Engineer: The target is an H2TH domain protein of the formamidopyrimidine-DNA glycosylase family, from Actinomycetes, possibly one domain of a larger protein.

Its sequence is: MVAHLGPDLLGDDWNPHIAAGNLAANSQRPLGETLLDQKVMAGIGNVYCNELCFLSGHLPTTPVGMLADPLRLVMRAREMLWFNRSRLSRCTTGDTRPGRQLWVYGRAGQPCRRCGTLIEYDSTGRRVTYWCPSCQR

The starting binder is a nanobody, numbered sequentially along its chain: QVQLQESGGGLVQAGGSLRLSCKASGISVSDSFMTWYRQAPGKERELVALIFSDDGTFTVDSVKGRFTISRDNVQNTVYLEMNNLKPEDTAVYYCNAILFYLPPDYWGQGTQVTVSS

Computed backbone of the complex, before any changes:
């Protein structure tokens, strides 16, 4: 039996070392593209991808080889999805109040919650991308 | 202010057991992703074990079956039970906490474990 998907973030086969190895395997690959790839690890959609890029301090276009600690990123991703598994509205900021729940996604033109720099976005690709140009590189 | 305080280290003979404790303040261990790392002399810090907020655990292969991570939410404390200790387990052991929504993670100051042959 050949498994084509990476470890499921919420599944019984979760293994952070395998997921981190998959994440880092192609050092030139953009971070956002790699996080969305279900063969790396299963369960990350575009909202979480953008939020995880923000929390990592990197742009979605930054090559994954620039990650100082892929293991921590995958562990953070698992905990984020677990926190949200039964929630109707996704919360990545720890603040569940309406309008306060996301760092960057859907927040173009609004101040970054960390530094006040306006959130930028790009809707020209296959999936919309949001980022803080001061917090992410 | 978040603080993590490790304790329970010491000198033990090979084959012995120790239980490390990590007492947290300023955060709840039940809401945190808690991890034990260790650093042996001349080596980089390495993951040993972790516990998710749902009590799911993972241990690295080199200690699998010998080390068990757990937590006590009432005492706000995480434990590492170490059995059948070997000289290669000699290291400073660090407790680490990650809140998925905060960029900095929190580290304790470490506790020394020395396993004599």
């Amino acid at each position: 039996m050949v498994a084509h998907l990476g470890p499921d973030l919420l599944g019984d086969d979760w293994n952070p070392h395998i997921a981190a190895g998959n994440l880092a395997a192609n050092s030139q690959r953009p971070l956002g593209e790699t996080l969305l790839d279900q063969k790396v690890m299963a369960g990350i959609g575009n909202v979480y991808c953008n939020e995880l890029c923000f929390l990592s301090g990197h742009l979605p276009t930054t090559p994954v080889g620039m990650l100082a600690d892929p293991l921590r990123l995958v562990m953070r991703a698992r905990e984020m999805l677990w926190f949200n598994r039964s929630r109707l509205s996704r919360c990545t900021t720890g603040d569940t109040r309406p309008g306060r729940q996301l760092w960057v996604y859907g927040r173009a033109g609004q101040p970054c919650r960390r530094c006040g720099t306006l959130i930028e976005y790009d809707s020209t690709g296959r999936r919309v991308t949001y980022w803080c140009p001061s917090c992410q590189r | 202010q978040v603080q993590l305080q490790e304790s329970g280290g010491g000198l033990v003979q090979a084959g012995g057991s120790l239980r490390l404790s990590c007492k947290a303040s300023g955060i709840s261990v039940s809401d945190s992703f808690m991890t034990w790392y260790r650093q042996a002399p001349g080596k980089e810090r390495e993951l040993v074990a972790l516990i998710f907020s749902d009590d799911g655990t993972f241990t690295v292969d080199s200690v699998k079956g010998r080390f068990t991570i757990s937590r006590d939410n009432v005492q706000n404390t995480v434990y590492l039970e170490m059995n059948n200790l070997k000289p290669e387990d000699t290291a400073v052991y660090y407790c680490n906490a990650i809140l998925f929504y905060l960029p900095p993670d929190y580290w304790g100051q470490g506790t020394q474990v020395t396993v004599s042959s």

What does the site look like?

Analyst: It centers on a helical stretch of the target, where charged R72, R76, R78 and E79 lie among hydrophobic M75, M80, W82 and F83. Nearby are its W14 to H17, the C91 to G94 loop and R114. All structures and binding effects here are model predictions, not experimental findings. The starting nanobody, our first incumbent, has no reliably predicted position on the target.

Engineer: How does L50M+Y101R fare?

Analyst: It is disfavored by the calculation. Binder position 50 in CDR2 becomes more flexible, and 101 in CDR3 trades an aromatic ring for a positive charge. Neither design docks convincingly, so contacts cannot explain the difference.

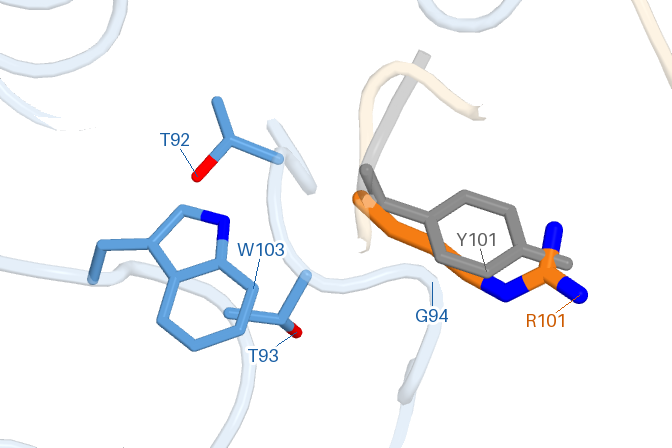
Y101R with target T92, T93, G94 and W103, showing the old side chain in gray, the new in orange and the target in blue. Throughout, dashed lines are the polar contacts of just the one model drawn; the text follows the consensus of the predictions, so the two can differ.

Engineer: What about S53T+Y101D?

Analyst: The calculation disfavors this too. The binder gains a methyl group at 53 in CDR2 and a negative charge at 101, but its placement remains too uncertain to suggest a reason. The starting sequence stays.

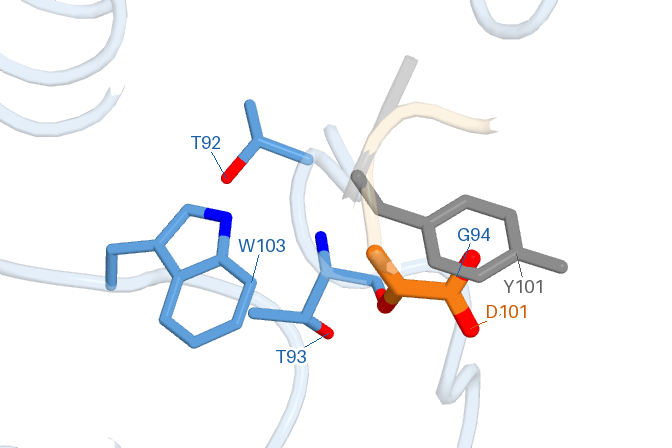
Y101D with target T92, T93, G94 and W103.

Engineer: And F33I+D54S?

Analyst: This mutant is strongly favored and becomes the incumbent. A defined binding mode now emerges, with binder I33 in CDR1 against target M75 and E79, and binder S54 in CDR2 against target W82. A smaller side chain may fit the helix better at 33, and removing the charge at 54 may ease the approach to a site containing target E79. Either mutation could be responsible.

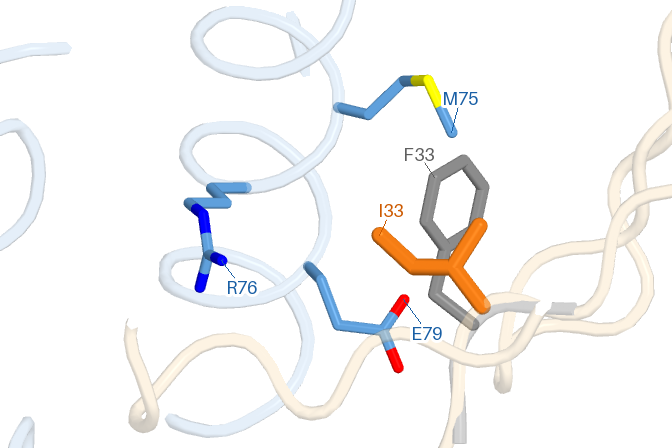
F33I with target M75, R76 and E79.

Engineer: What does I33L+I98L do?

Analyst: The calculation favors it, so both leucines carry forward. Binder L33 keeps isoleucine's contacts with target M75 and E79. In CDR3, binder I98 met only target R76, whereas L98 also reaches R72. Leucine branches farther from the backbone, which may help it lie along the arginines' hydrocarbon stems, though the mutations aren't tested separately.

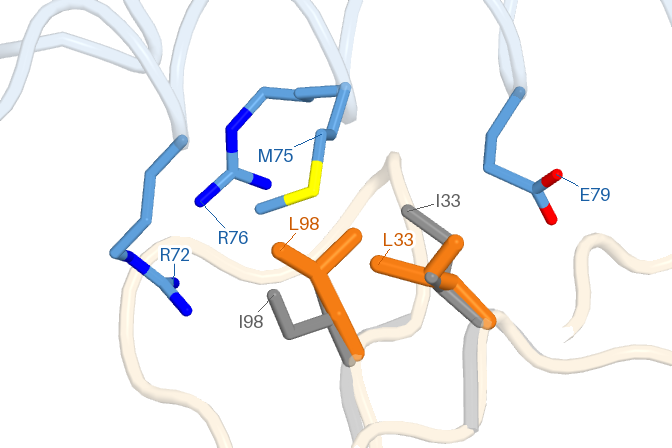
I33L and I98L with target R72, M75, R76 and E79.

Engineer: How does N96K+F100H compare?

Analyst: It is heavily disfavored, and the docking becomes unreliable again. Both positions are in the binder's CDR3. N96 only grazed target R72, while F100 lay against target E79, M80, F83 and T92 and hydrogen-bonded to R76 through its backbone. Histidine may be too polar for that patch, and lysine may be repelled by R72. The incumbent stands.

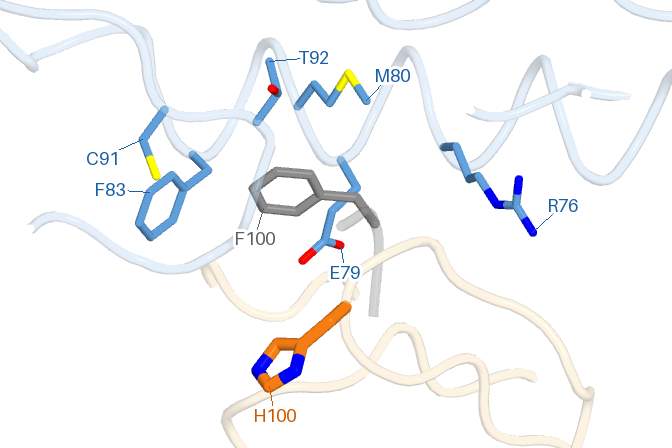
F100H with target R76, E79, M80, F83, C91 and T92.

Engineer: What happens with S32A+P103T?

Analyst: This pair is favored and gives the new incumbent. Binder position 32 in CDR1 just brushes target E79, before and after. In CDR3, binder P103 rested against target L55 and R114, with a backbone hydrogen bond to R76. T103 exchanges those contacts for a hydrogen bond to R114. That bond or a freer backbone may help, but the alanine could also contribute.

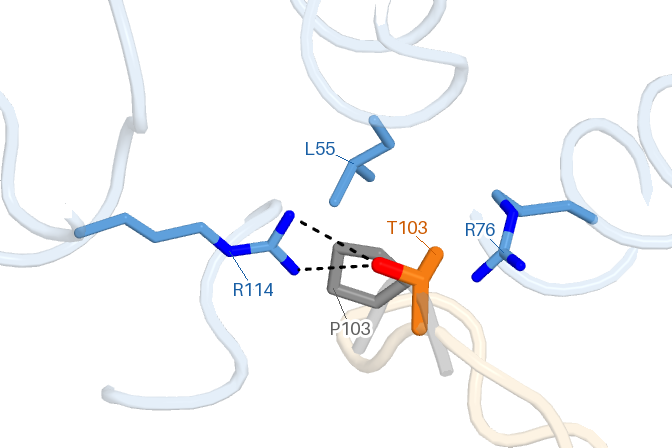
P103T with target L55, R76 and R114.

Engineer: And S54G+P104E?

Analyst: The calculation is essentially indifferent, so the incumbent stays. Without a side chain, binder 54 keeps only slight contact with target W82. In CDR3, binder P104 had no consistent partner, and E104 merely grazes target R72. Binder T103 gains contact with target L55 and R114 and a backbone hydrogen bond to R72, while binder L98 loses R72 and L99 loses its backbone bond to R76. These changes may cancel.

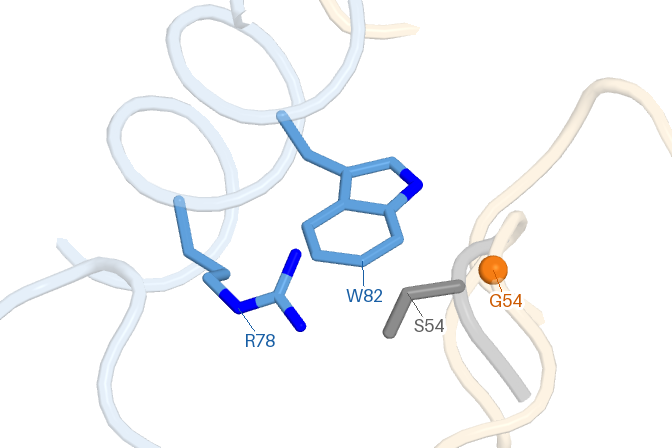
S54G with target R78 and W82.

Engineer: Where does S53N+F100W land?

Analyst: Far below the incumbent: the calculation strongly disfavors it. Binder N53 retains serine's side-chain and backbone hydrogen bonds to target E79 and adds packing against E79 and W82. Binder W100 keeps phenylalanine's partners and adds target C91, while binder L47 picks up target H17. The contacts don't explain the drop, although the larger side chains could strain the fit.

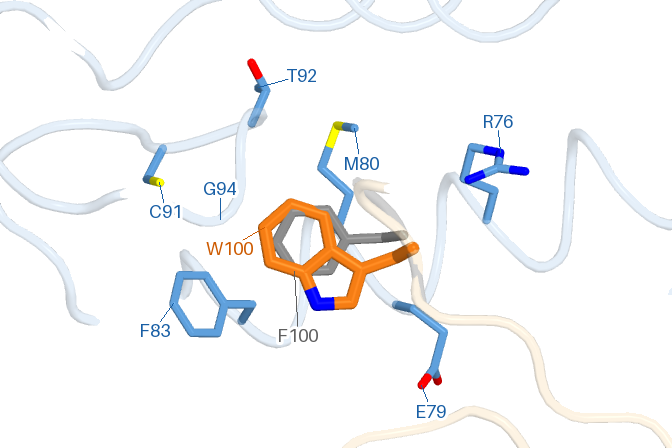
F100W with target R76, E79, M80, F83, C91, T92 and G94.

Engineer: How about S54L+T103D?

Analyst: That is also sharply disfavored. Binder L54 extends beyond target W82 to F83. Binder D103 replaces the hydrogen bond to target R114 with a salt bridge to R72, and binder L99 loses its backbone bond to target R76. Since glycine appears tolerated at 54, leucine may be too bulky, but the change at 103 could matter as much.

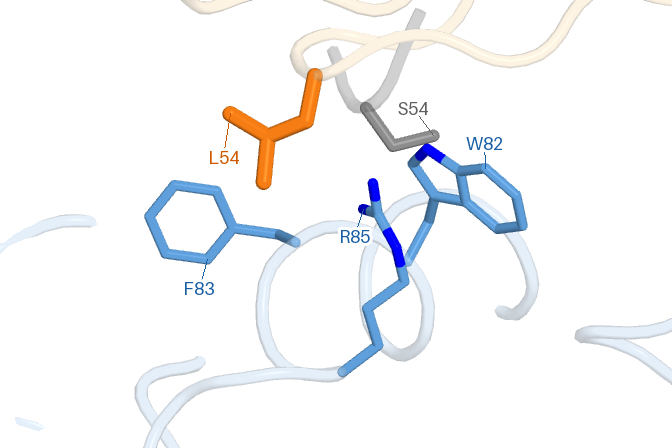
S54L with target W82, F83 and R85, the old binder overlaid on the new pose.

Engineer: What comes of L33Y+Y101R?

Analyst: The calculation disfavors it by a wide margin. Binder Y33 keeps target M75 but touches R78 instead of E79. Binder Y101 lay against target T93 and G94, whereas arginine finds no stable partner. The binder's CDR2 suffers too: F52 loses target R78, S53 its backbone bond to E79, and F58 its contact with P16. Such scattered losses suggest that the whole binder shifts.

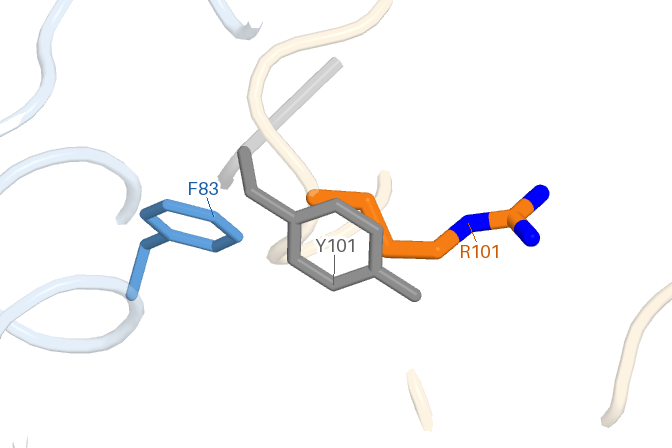
Y101R with target F83, the old binder overlaid on the new pose.

Engineer: And L33N+D105E?

Analyst: It is neither favored nor disfavored to any real degree, and the incumbent remains. Binder N33 keeps target E79 but loses M75. In CDR3, binder D105 formed salt bridges with target R72 and R76; the longer E105 simply rests against R72 and approaches the like-charged target D69. Binder L99 also loses its backbone bond to target R76. The contacts don't explain why this costs so little.

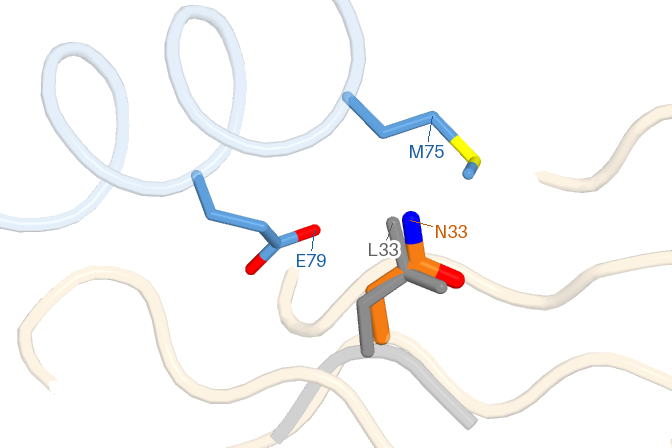
L33N with target M75 and E79.

Engineer: What is the result for L98I+Y101F?

Analyst: It is disfavored relative to the incumbent. Binder I98 only skims target R72 and R76, where leucine sat snugly, consistent with the earlier gain when L98 arrived. Binder F101 still meets target T93 and G94, and binder L47 gains target L71. Looser packing at 98 is a plausible cause, though tyrosine's missing hydroxyl may count.

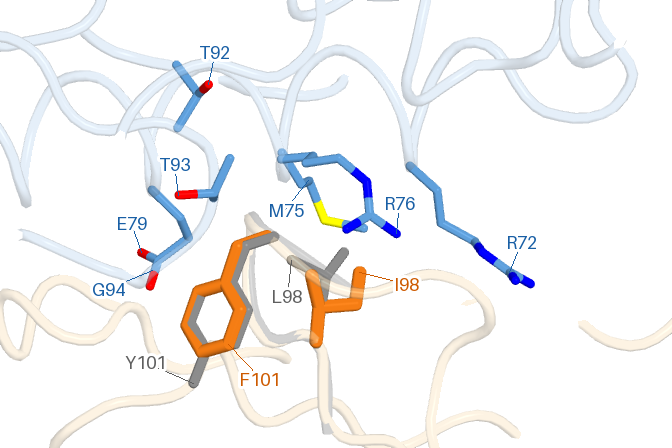
Y101F and L98I with target R72, M75, R76, E79, T92, T93 and G94.

Engineer: How does F58I+L98H do?

Analyst: The calculation disfavors this mutant. In CDR2, binder F58 spanned target N15, P16 and H17, but isoleucine reaches only P16. Binder H98 keeps target R76 and loses R72, and binder L99's backbone bond to R76 disappears. Reduced coverage of either patch could account for the result.

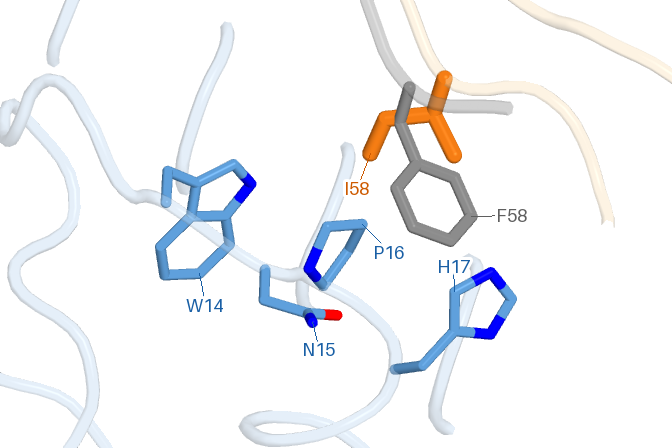
F58I with target W14, N15, P16 and H17.

Engineer: What about F52V+S54T?

Analyst: This one is strongly disfavored. In CDR2, binder F52 lay across target R78 and E79, which the shorter valine hardly reaches. Binder T54 keeps target W82 and adds a hydrogen bond to it, and binder T103 gains target L55. Losing the ring probably outweighs those gains, although threonine's extra bulk may also hurt.

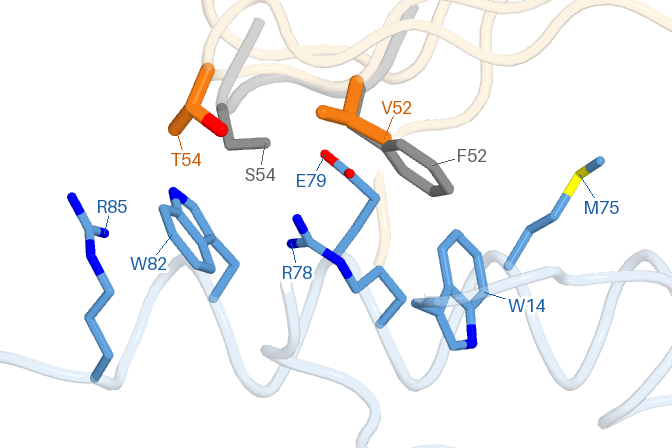
F52V and S54T with target W14, M75, R78, E79, W82 and R85.

Engineer: And L33F+F100Y?

Analyst: It is markedly disfavored by the calculation. Binder F33 meets target M75 and E79, as leucine did. Binder Y100 keeps phenylalanine's contacts and adds a hydrogen bond to the backbone of target C91. The contacts alone don't explain this, but rings at 33 and replacements for F100 both recur in poor mutants, suggesting tight shape requirements.

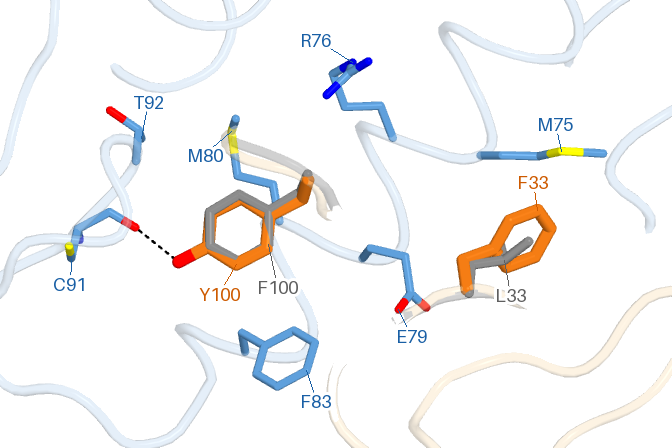
F100Y and L33F with target M75, R76, E79, M80, F83, C91 and T92.

Engineer: Which design is best overall?

Analyst: The incumbent carrying S32A+F33L+D54S+I98L+P103T. It is strongly favored over the start and has a confidently predicted interface.

Its sequence is: QVQLQESGGGLVQAGGSLRLSCKASGISVSDALMTWYRQAPGKERELVALIFSSDGTFTVDSVKGRFTISRDNVQNTVYLEMNNLKPEDTAVYYCNALLFYLTPDYWGQGTQVTVSS

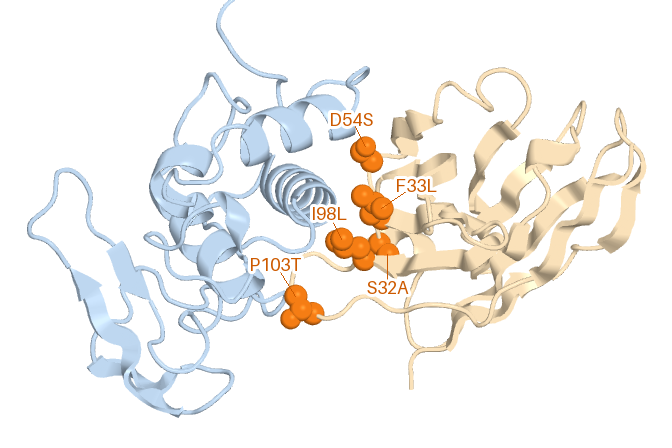
The final complex, with the target in pale blue, the binder in pale orange and side chains that differ from the start as orange spheres.

Engineer: So what does this target want from a binder?

Analyst: The predictions favor close packing along its helix, supported by hydrogen bonds. In CDR3, that means binder F100 against target M80 and F83, L98 along R72 and R76, and Y101 over T93 and G94. The backbones of binder L99, F100 and L102 bond to target R76, while binder T103 bonds to target R114. Binder D105 pairs with target R72 and R76, though those salt bridges appear dispensable.

In CDR2, the predictions favor aromatic F52 against target R78 and E79, aromatic F58 against N15 to H17, serine at 53 bonding to E79, and a small, neutral residue at 54 beside W82. Binder L33 and L50 cover target M75, with asparagine apparently tolerated at 33.

They weigh against rings at binder position 33, bulk at 54, charge at 101, shrinking F52 or F58, and replacing L98 or F100. Because the mutations come in pairs, each preference is an inference, and extra contacts alone are a poor guide to predicted binding.